Q: Which surface does this minibinder cover? The target is a MarR family DNA-binding transcriptional regulator from Maricaulaceae.

Target sequence: MSRQDDVLIAVRRIVRAVDLHSKKLMKASGLTSSQRIVLQTLSQKGSVTPGVIAREVSLSQPTVTVILDRLEQRGLISRKRSQTDRRSVHIEICDAGRQSLADAPPALQSGFLKSFGELADWEQQMLIASLQRLAELMSAEDVDAAPILDVGDVRRTGAGESGSDPRV

Starting binder: SNRAKEEYEDAVEELMVLQDRARNVIASGDKSPAARARLQLLYLLIGINKAKVAEARRKYIESLRQQ

This is the structural model for those sequences.
Amino acid sequence: MSRQDDVLIAVRRIVRAVDLHSKKLMKASGLTSSQRIVLQTLSQKGSVTPGVIAREVSLSQPTVTVILDRLEQRGLISRKRSQTDRRSVHIEICDAGRQSLADAPPALQSGFLKSFGELADWEQQMLIASLQRLAELMSAEDVDAAPILDVGDVRRTGAGESGSDPRV
Amino acid sequence: SNRAKEEYEDAVEELMVLQDRARNVIASGDKSPAARARLQLLYLLIGINKAKVAEARRKYIESLRQQ
């Protein structure tokens, strides 16, 4: 088996593992991975603002707003104005949202990060270098490290176009 | 057609999340091996998800033409 075949097999296994977990989550719960994380945060925190959610899940508030809109569209959360500050909107998980969480399988990557942290330093460095080179080789546009370092531009363009407008 | 729209919107949502997480790792300044490995996995997933978005968009546009 050639080294080219070995690399392609390894990449396909990684892609397949991610894809299978996303499909399993969707089939069991109807949720995307990001929707699951947001619902889990709401289940733990109760009634909170979108800003609190954004901090807890480490996402930008525009990204969280997109996720919340889709969750509300599915009836999994509700938005209510605060009684103490009517300018603020609080997000609450609905019973349907709790049911979707109960149906979700375990998270894919928790075991990987623990196992990676237990590796010797040289092996961690080898894996990092290998992943960086693979990402560069697989992109028709250079590895997104440079565009990702300018993340605001990429995210704003992509995020804004994904709204409810089919013309995007 | 409704299914195609939902798949497109789900794909775009997931790409936005991956881009946010990559930006946050960079902005954190965390140079640990674990953080670097996480960032490279995010780059790989971003590339894969850009392709998923493009395919989902094509299918959605095609579903509109068949109406």
């Amino acid at each position: 088996m050639s080294r080219q075949d070995d690399v392609l097999i390894a990449v396909r296994r990684i892609v397949r593992a991610v894809d299978l977990h996303s499909k399993k989550l969707m089939k069991a719960s109807g949720l995307t991975s990001s929707q699951r994380i947001v619902l889990q945060t709401l289940s733990q925190k109760g009634s909170v603002t979108p800003g609190v959610i954004a901090r807890e899940v480490s996402l930008s508030q525009p990204t969280v707003t997109v996720i919340l809109d889709r969750l509300e569209q599915r009836g999994l959360i509700s938005r209510k104005r605060s009684q103490t500050d009517r300018r603020s909107v609080h997000i609450e998980i609905c019973d349907a949202g709790r049911q979707s969480l109960a149906d979700a399988p375990p998270a894919l990557q928790s075991g990987f990060l623990k196992s990676f942290g237990e590796l010797a330093d040289w092996e961690q460095q080898m894996l990092i270098a290998s992943l960086q080179r693979l990402a560069e080789l697989m992109s028709a546009e250079d590895v997104d490290a440079a565009p990702i370092l300018d993340v605001g531009d990429v995210r704003r363009t992509g995020a804004g176009e994904s709204g409810s407008d089919p013309r995007v | 057609s409704n299914r195609a729209k939902e798949e497109y919107e789900d794909a775009v949502e997931e790409l936005m999340v991956l881009q946010d997480r990559a930006r946050n790792v960079i902005a954190s300044g965390d140079k640990s091996p674990a953080a670097r490995a996480r960032l490279q996995l995010l780059y790989l997933l971003i590339g894969i998800n850009k392709a998923k978005v493009a395919e989902a968009r094509r299918k959605y546009i095609e579903s509109l033409r068949q109406q």

A: Binder helix 1 lies across target residues Thr32 to Gln35 and Val57 to Arg74. Helix 2 covers the target's Val15, Val18 and Asp19 and the region around Met138. All structures and outcomes here are computed predictions, untested by experiment.

Q: With the starting binder as the reference, how does D10E, V12L, D20S, R21A fare?

A: It underperforms badly in silico. In the reference, binder Asp10 pairs with target Arg70 and Arg74, while binder Asp20 and Arg21 hydrogen-bond to the target's Val57 to Ser60 stretch. The mutant cannot be placed reliably, and no single substitution can be blamed.

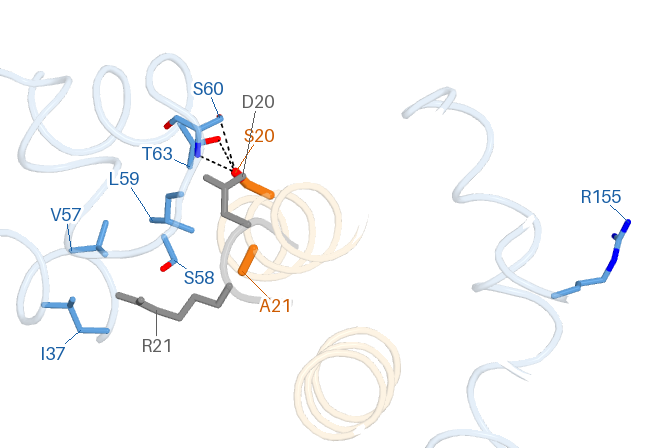
D20S and R21A near target Val57, Ser60 and Thr63, with old side chains gray, new ones orange and target residues blue. Here and below, any dashes link polar atoms that lie close in one sampled model; only those that persist from model to model count as bonds in the text.

Q: And E9L, Q40F, L41M, Y43R?

A: This mutant is expected to be a stronger binder and becomes the reference. Its Phe40 lies against target Leu131, Leu134, Ala135 and Met138, a nonpolar patch that plausibly suits a ring better than glutamine. Its Leu9 trades a salt bridge with target Arg70 for packing, while its Met41 and Arg43 only graze the target. The credit belongs to the group.

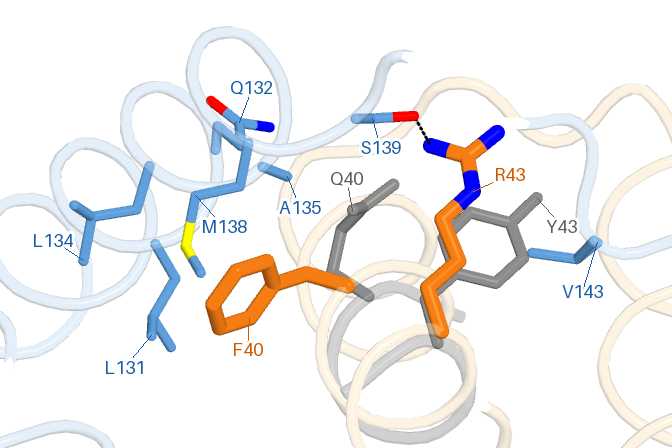
Q40F and Y43R beside target Leu131, Ala135, Met138 and Val143.

Q: What about R21A alone?

A: It matches the reference in silico and is not kept. Alanine loses the hydrogen bond to the target's Val57 backbone and most contact with its Leu59, so these seem dispensable.

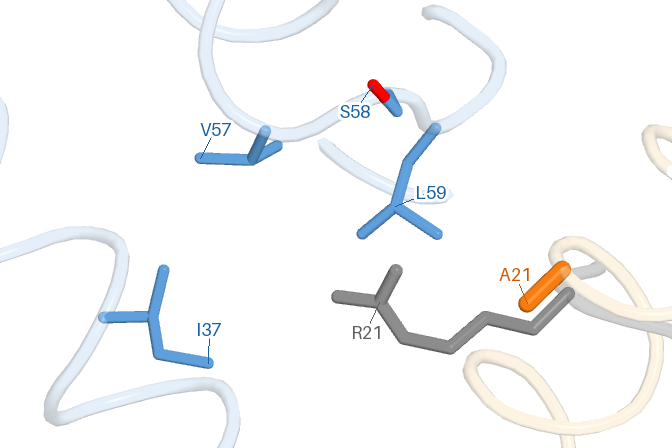
R21A beside target Val57 and Leu59.

Q: How about E14M, D20R, F40L, R57E?

A: A much weaker binder is expected, with no dependable pose. The substitutions remove binder Glu14, bonded to target Thr32 and Ser34, and binder Asp20, bonded to target Ser60 and Thr63, along with the binder's Phe40 ring. Any of these losses could contribute.

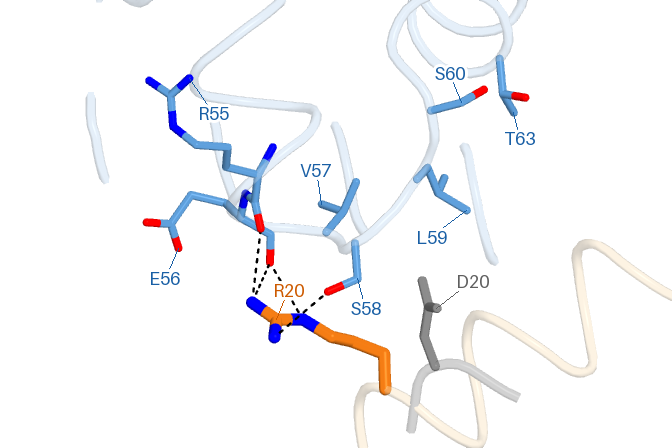
D20R beside target Leu59, Ser60 and Thr63.

Q: What does D20H, P33F, F40M, K50S do?

A: It also underperforms heavily in silico, and its placement is uncertain. Binder Asp20 and Phe40 are again replaced together, which casts suspicion on them without separating their effects from the others.

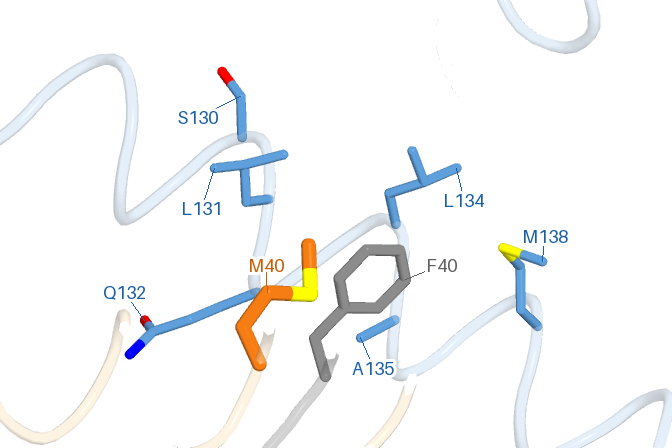
F40M among target Leu131, Leu134, Ala135 and Met138.

Q: And R21W, R23H, P33E, R36N?

A: Predicted binding is about the same, so the reference stays. Binder Trp21 spreads over target Ile37, Ser58 and Leu59. However, R36N removes a salt bridge to target Glu136, and P33E puts a negative charge near target Asp121. Gains and losses may cancel.

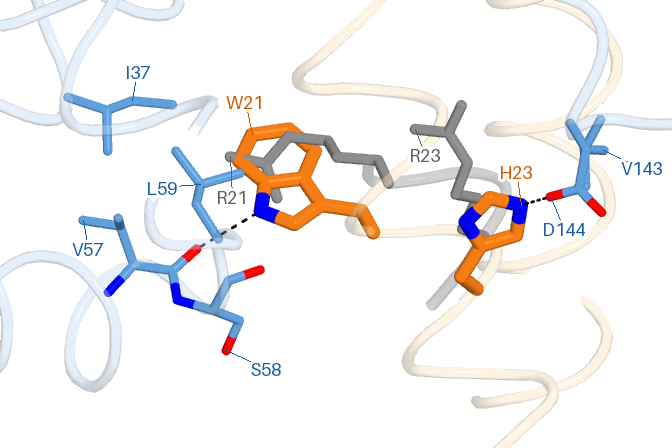
R21W and R23H with target Ile37, Ser58, Leu59 and Asp144.

Q: What happens with L9R, D10E, M41L, R43L?

A: The mutant underperforms in silico. Its Arg9 sits beside target Arg70, and its Glu10 lacks aspartate's salt bridges to target Arg70 and Arg74. Binder Glu13 also loses hydrogen bonds as the pose moves. Both new leucines find packing partners, apparently without making up for the poorer charge match.

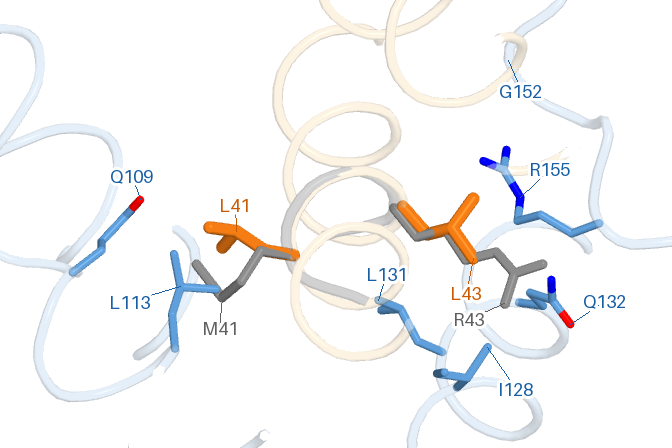
R43L and M41L near target Gln109, Leu131 and Gln132, with the old binder laid onto the new pose.

Q: What about D20S by itself?

A: It is expected to be a weaker binder. Serine keeps the bond to the target's Ser60 backbone but loses those to the target's Ser60 and Thr63 side chains, plus the packing on its Leu59. The branched carboxylate probably serves several hydrogen-bond donors in a way that a short hydroxyl cannot.

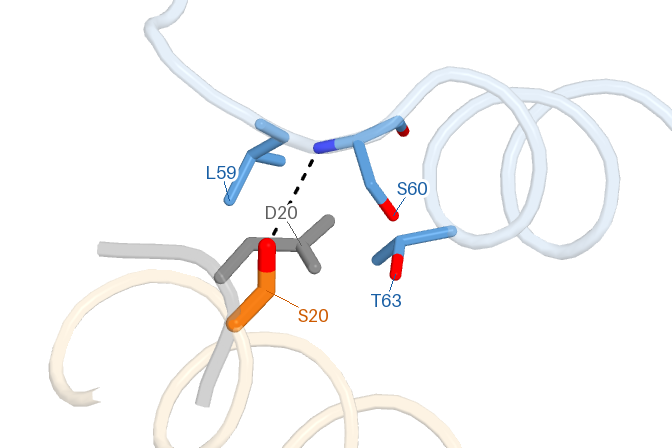
D20S beside target Leu59, Ser60 and Thr63.

Q: And E13Q, M16H, V17L, Q19R?

A: In silico it underperforms by a wide margin. In the reference, binder Glu13, Met16 and Val17 together cover target Ser34, Gln35, Leu59, Val66 and Ile67. Changing them at once may spoil that fit, but there is no trustworthy pose to show how.

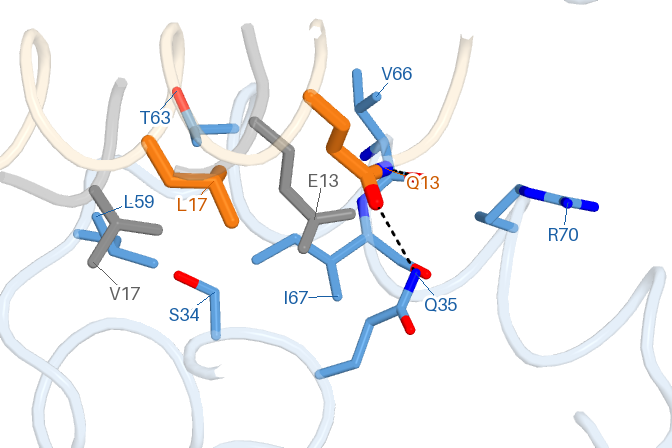
E13Q and V17L near target Ser34, Gln35, Leu59 and Ile67.

Q: How does E6D, E14Q, R21E, K50D compare?

A: It comes out level in silico and is set aside. Binder Asp6 keeps the salt bridge to target Arg70, while the other three residues have no lasting contact. The binder adopts a different pose, and the contacts do not explain the tie.

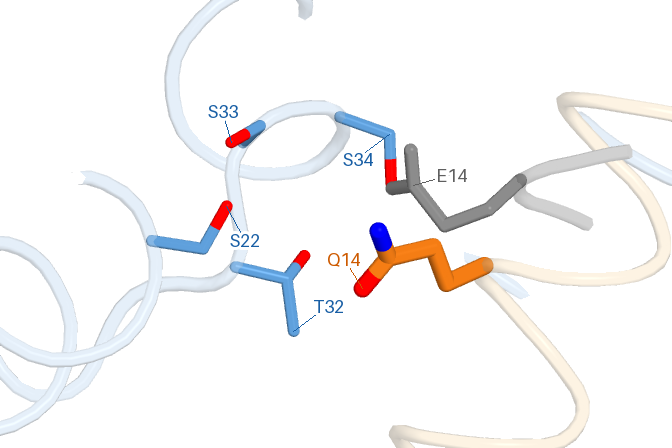
E14Q beside target Thr32, Ser33 and Ser34.

Q: What does D10M do?

A: Weaker binding is expected. Methionine rests against target Met26 and Thr32 but cannot pair with target Arg70 and Arg74. Since glutamate also misses those bridges in an earlier mutant, both the charge and the length of aspartate may matter.

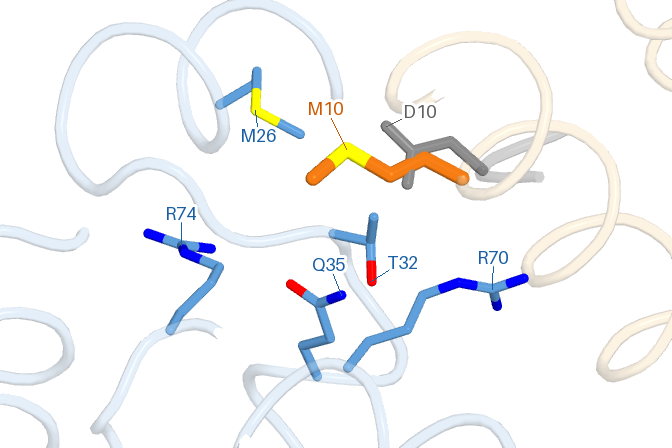
D10M among target Met26, Thr32, Arg70 and Arg74.

Q: And I48N?

A: It outperforms the reference by a large margin in silico and replaces it. Asparagine still packs against target Val15 and adds a hydrogen bond to target Asp19. An amide likely suits this spot because it gives that carboxylate a partner, which isoleucine cannot. The gain comes even though binder Glu14 loses some hydrogen bonds as the pose adjusts.

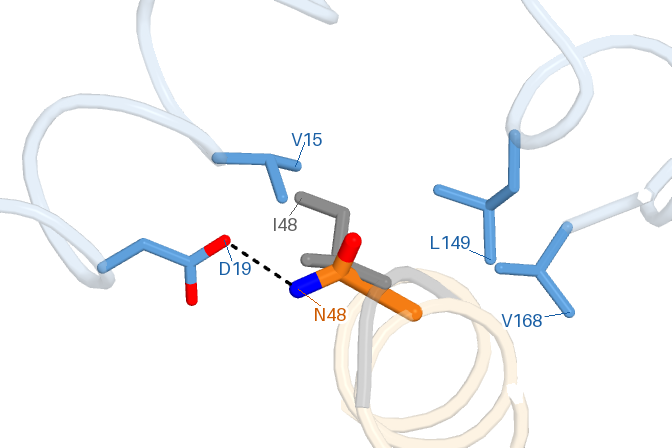
I48N beside target Val15 and Asp19.

Q: What about E6Q?

A: Expected binding is essentially unchanged, and the reference stands. Glutamine replaces the salt bridge to target Arg70 with a hydrogen bond. Binder Glu13 picks up a bridge to that arginine, perhaps compensating.

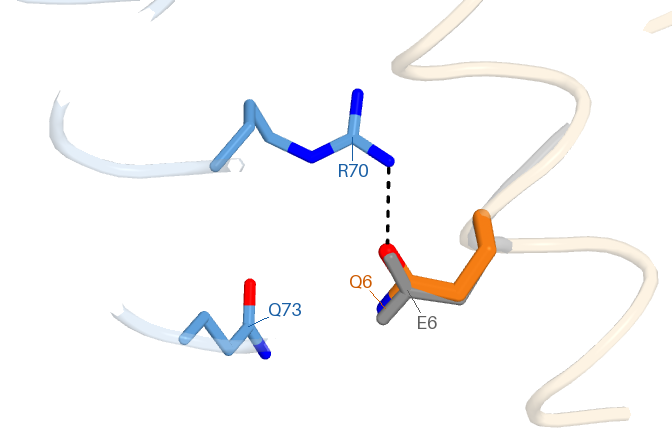
E6Q near target Arg70 and Gln73, with the old binder laid onto the new pose.

Q: And reversing the charge, with E6R?

A: That also ties in silico and is not kept. The new arginine hardly reaches target Arg70, which again pairs with binder Glu13. An acid at binder position 6 appears optional here.

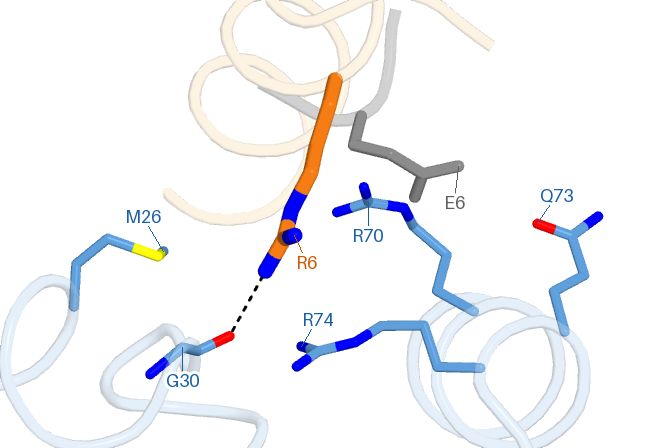
E6R near target Arg70, Gln73 and Arg74.

Q: What does G47K do?

A: The mutant is expected to bind about as well as the reference, which stays. Binder Gly47, on helix 2, only skims target Leu149, and lysine finds no consistent partner, so the added side chain seems to contribute little to the interface.

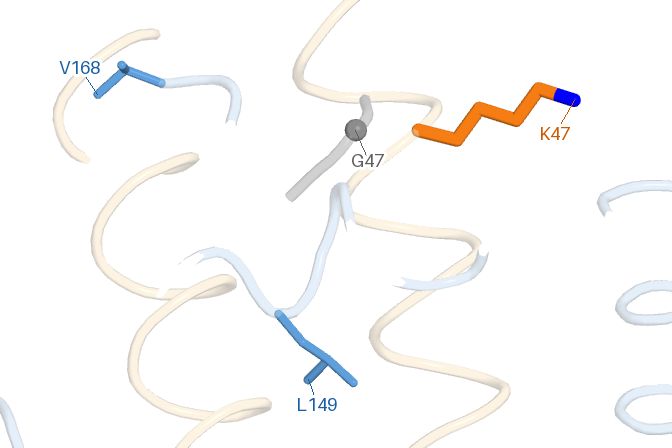
G47K near target Leu149 and Val168.

Q: How does E13M fare?

A: It is expected to be a stronger binder, and it becomes the reference. Glutamate hydrogen-bonds to target Thr32, Ser34 and Gln35, whereas methionine nestles among target Thr32, Gln35, Val66, Ile67 and Arg70. Binder Glu14 gains bonds to target Thr32 and Ser34, so the site seems to win nonpolar packing while a neighbor supplies the polar contacts.

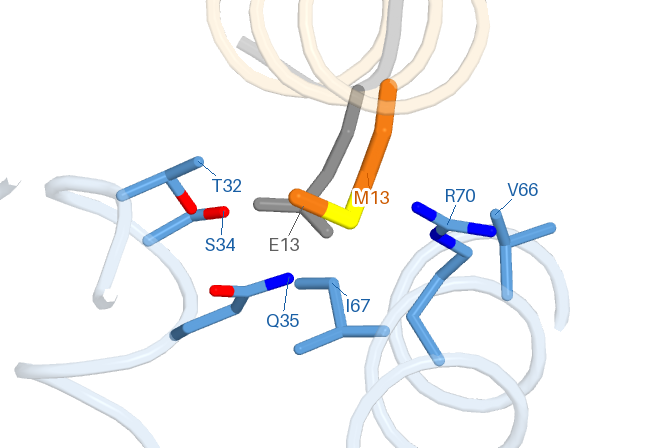
E13M among target Thr32, Gln35, Val66, Ile67 and Arg70.

Q: What about V17I?

A: It underperforms sharply in silico. Isoleucine touches the same target residues as valine: Ser34, Leu59 and Ile67. The pose shifts, and binder Leu9 and Arg36 lose their packing on target Arg70 and Glu136, respectively. The extra carbon may crowd a snug site, though the contacts do not explain so large a drop.

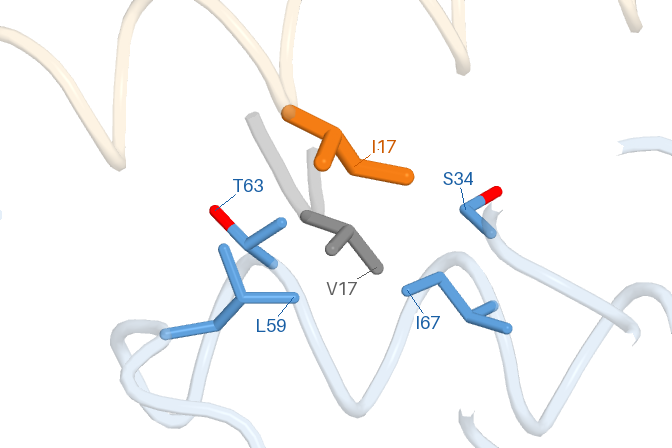
V17I beside target Ser34, Leu59 and Ile67.

Q: And E6Y, L9W, N24L, N48I?

A: This one is expected to be a weaker binder. Both new rings lean on target Arg70, but binder Met13 pulls away from target Thr32, Gln35 and Ile67. N24L removes a hydrogen bond to the target's Ser58 backbone, and N48I removes the one to target Asp19. Undoing I48N probably contributes, given its effect alone.

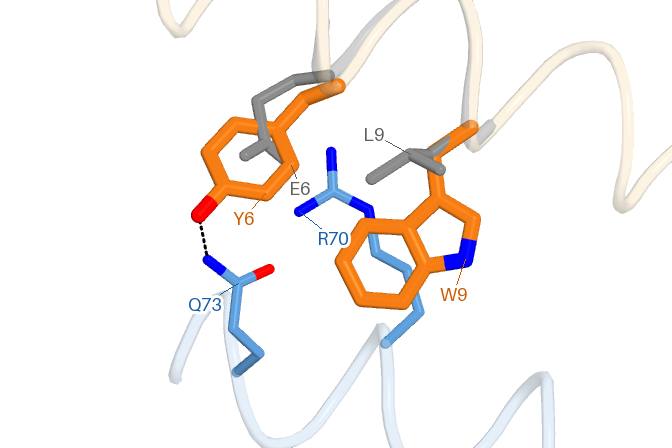
E6Y and L9W near target Arg70 and Gln73, with the old binder laid onto the new pose.

Q: What does E6D, F40W, R43K, L44D give?

A: A mutant that underperforms in silico. Its Trp40 contacts target Val11 and Met138, its Lys43 reaches target Ile148, and its Asp6 retains the bridge to target Arg70. Binder Leu44 packs against target Val11 and Val15, whereas aspartate only brushes the latter. A charge on that nonpolar patch is a plausible cause, though it is not isolated.

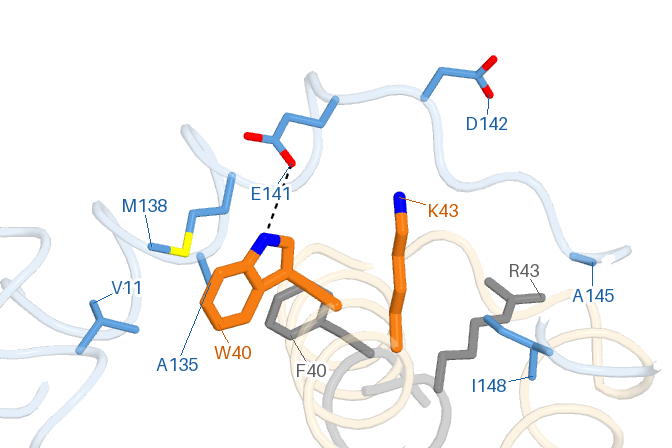
F40W and R43K near target Val11, Met138 and Ile148.

Q: Which design ranks highest overall?

A: The one carrying E9L, E13M, Q40F, L41M, Y43R and I48N, which far outperforms the starting binder in silico.

Its sequence: SNRAKEEYLDAVMELMVLQDRARNVIASGDKSPAARARLFMLRLLIGNNKAKVAEARRKYIESLRQQ

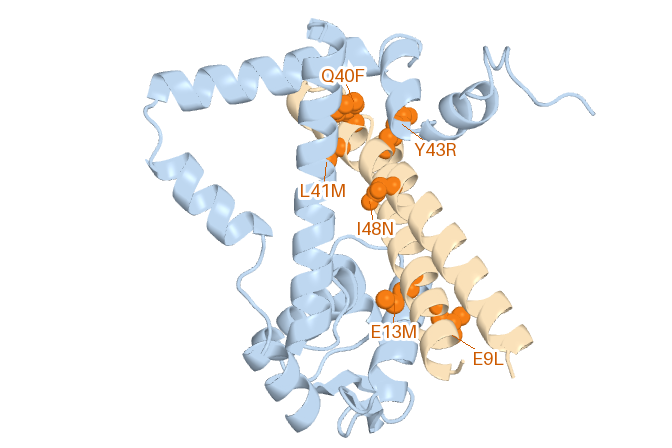
The whole final complex, with the target pale blue, the binder pale orange and side chains that differ from the start as orange spheres.

Q: What does this target want from a binder?

A: On binder helix 1, the predictions favor two aspartates: Asp10 facing target Arg70 and Arg74, and Asp20 facing target Ser60 and Thr63. Between them, they favor methionine at 13 and a compact valine at 17, both against target Ile67.

On helix 2, the clearest preference is asparagine at 48, bonding to target Asp19. Phenylalanine at 40 and leucine at 44 cover nonpolar patches, though their support comes only from grouped substitutions. Binder positions 6, 21 and 47 tolerate the single changes tried.

The predictions argue against replacing either aspartate or enlarging the binder's Val17 and, more tentatively, against a positive charge at binder position 9 or a negative one at 44.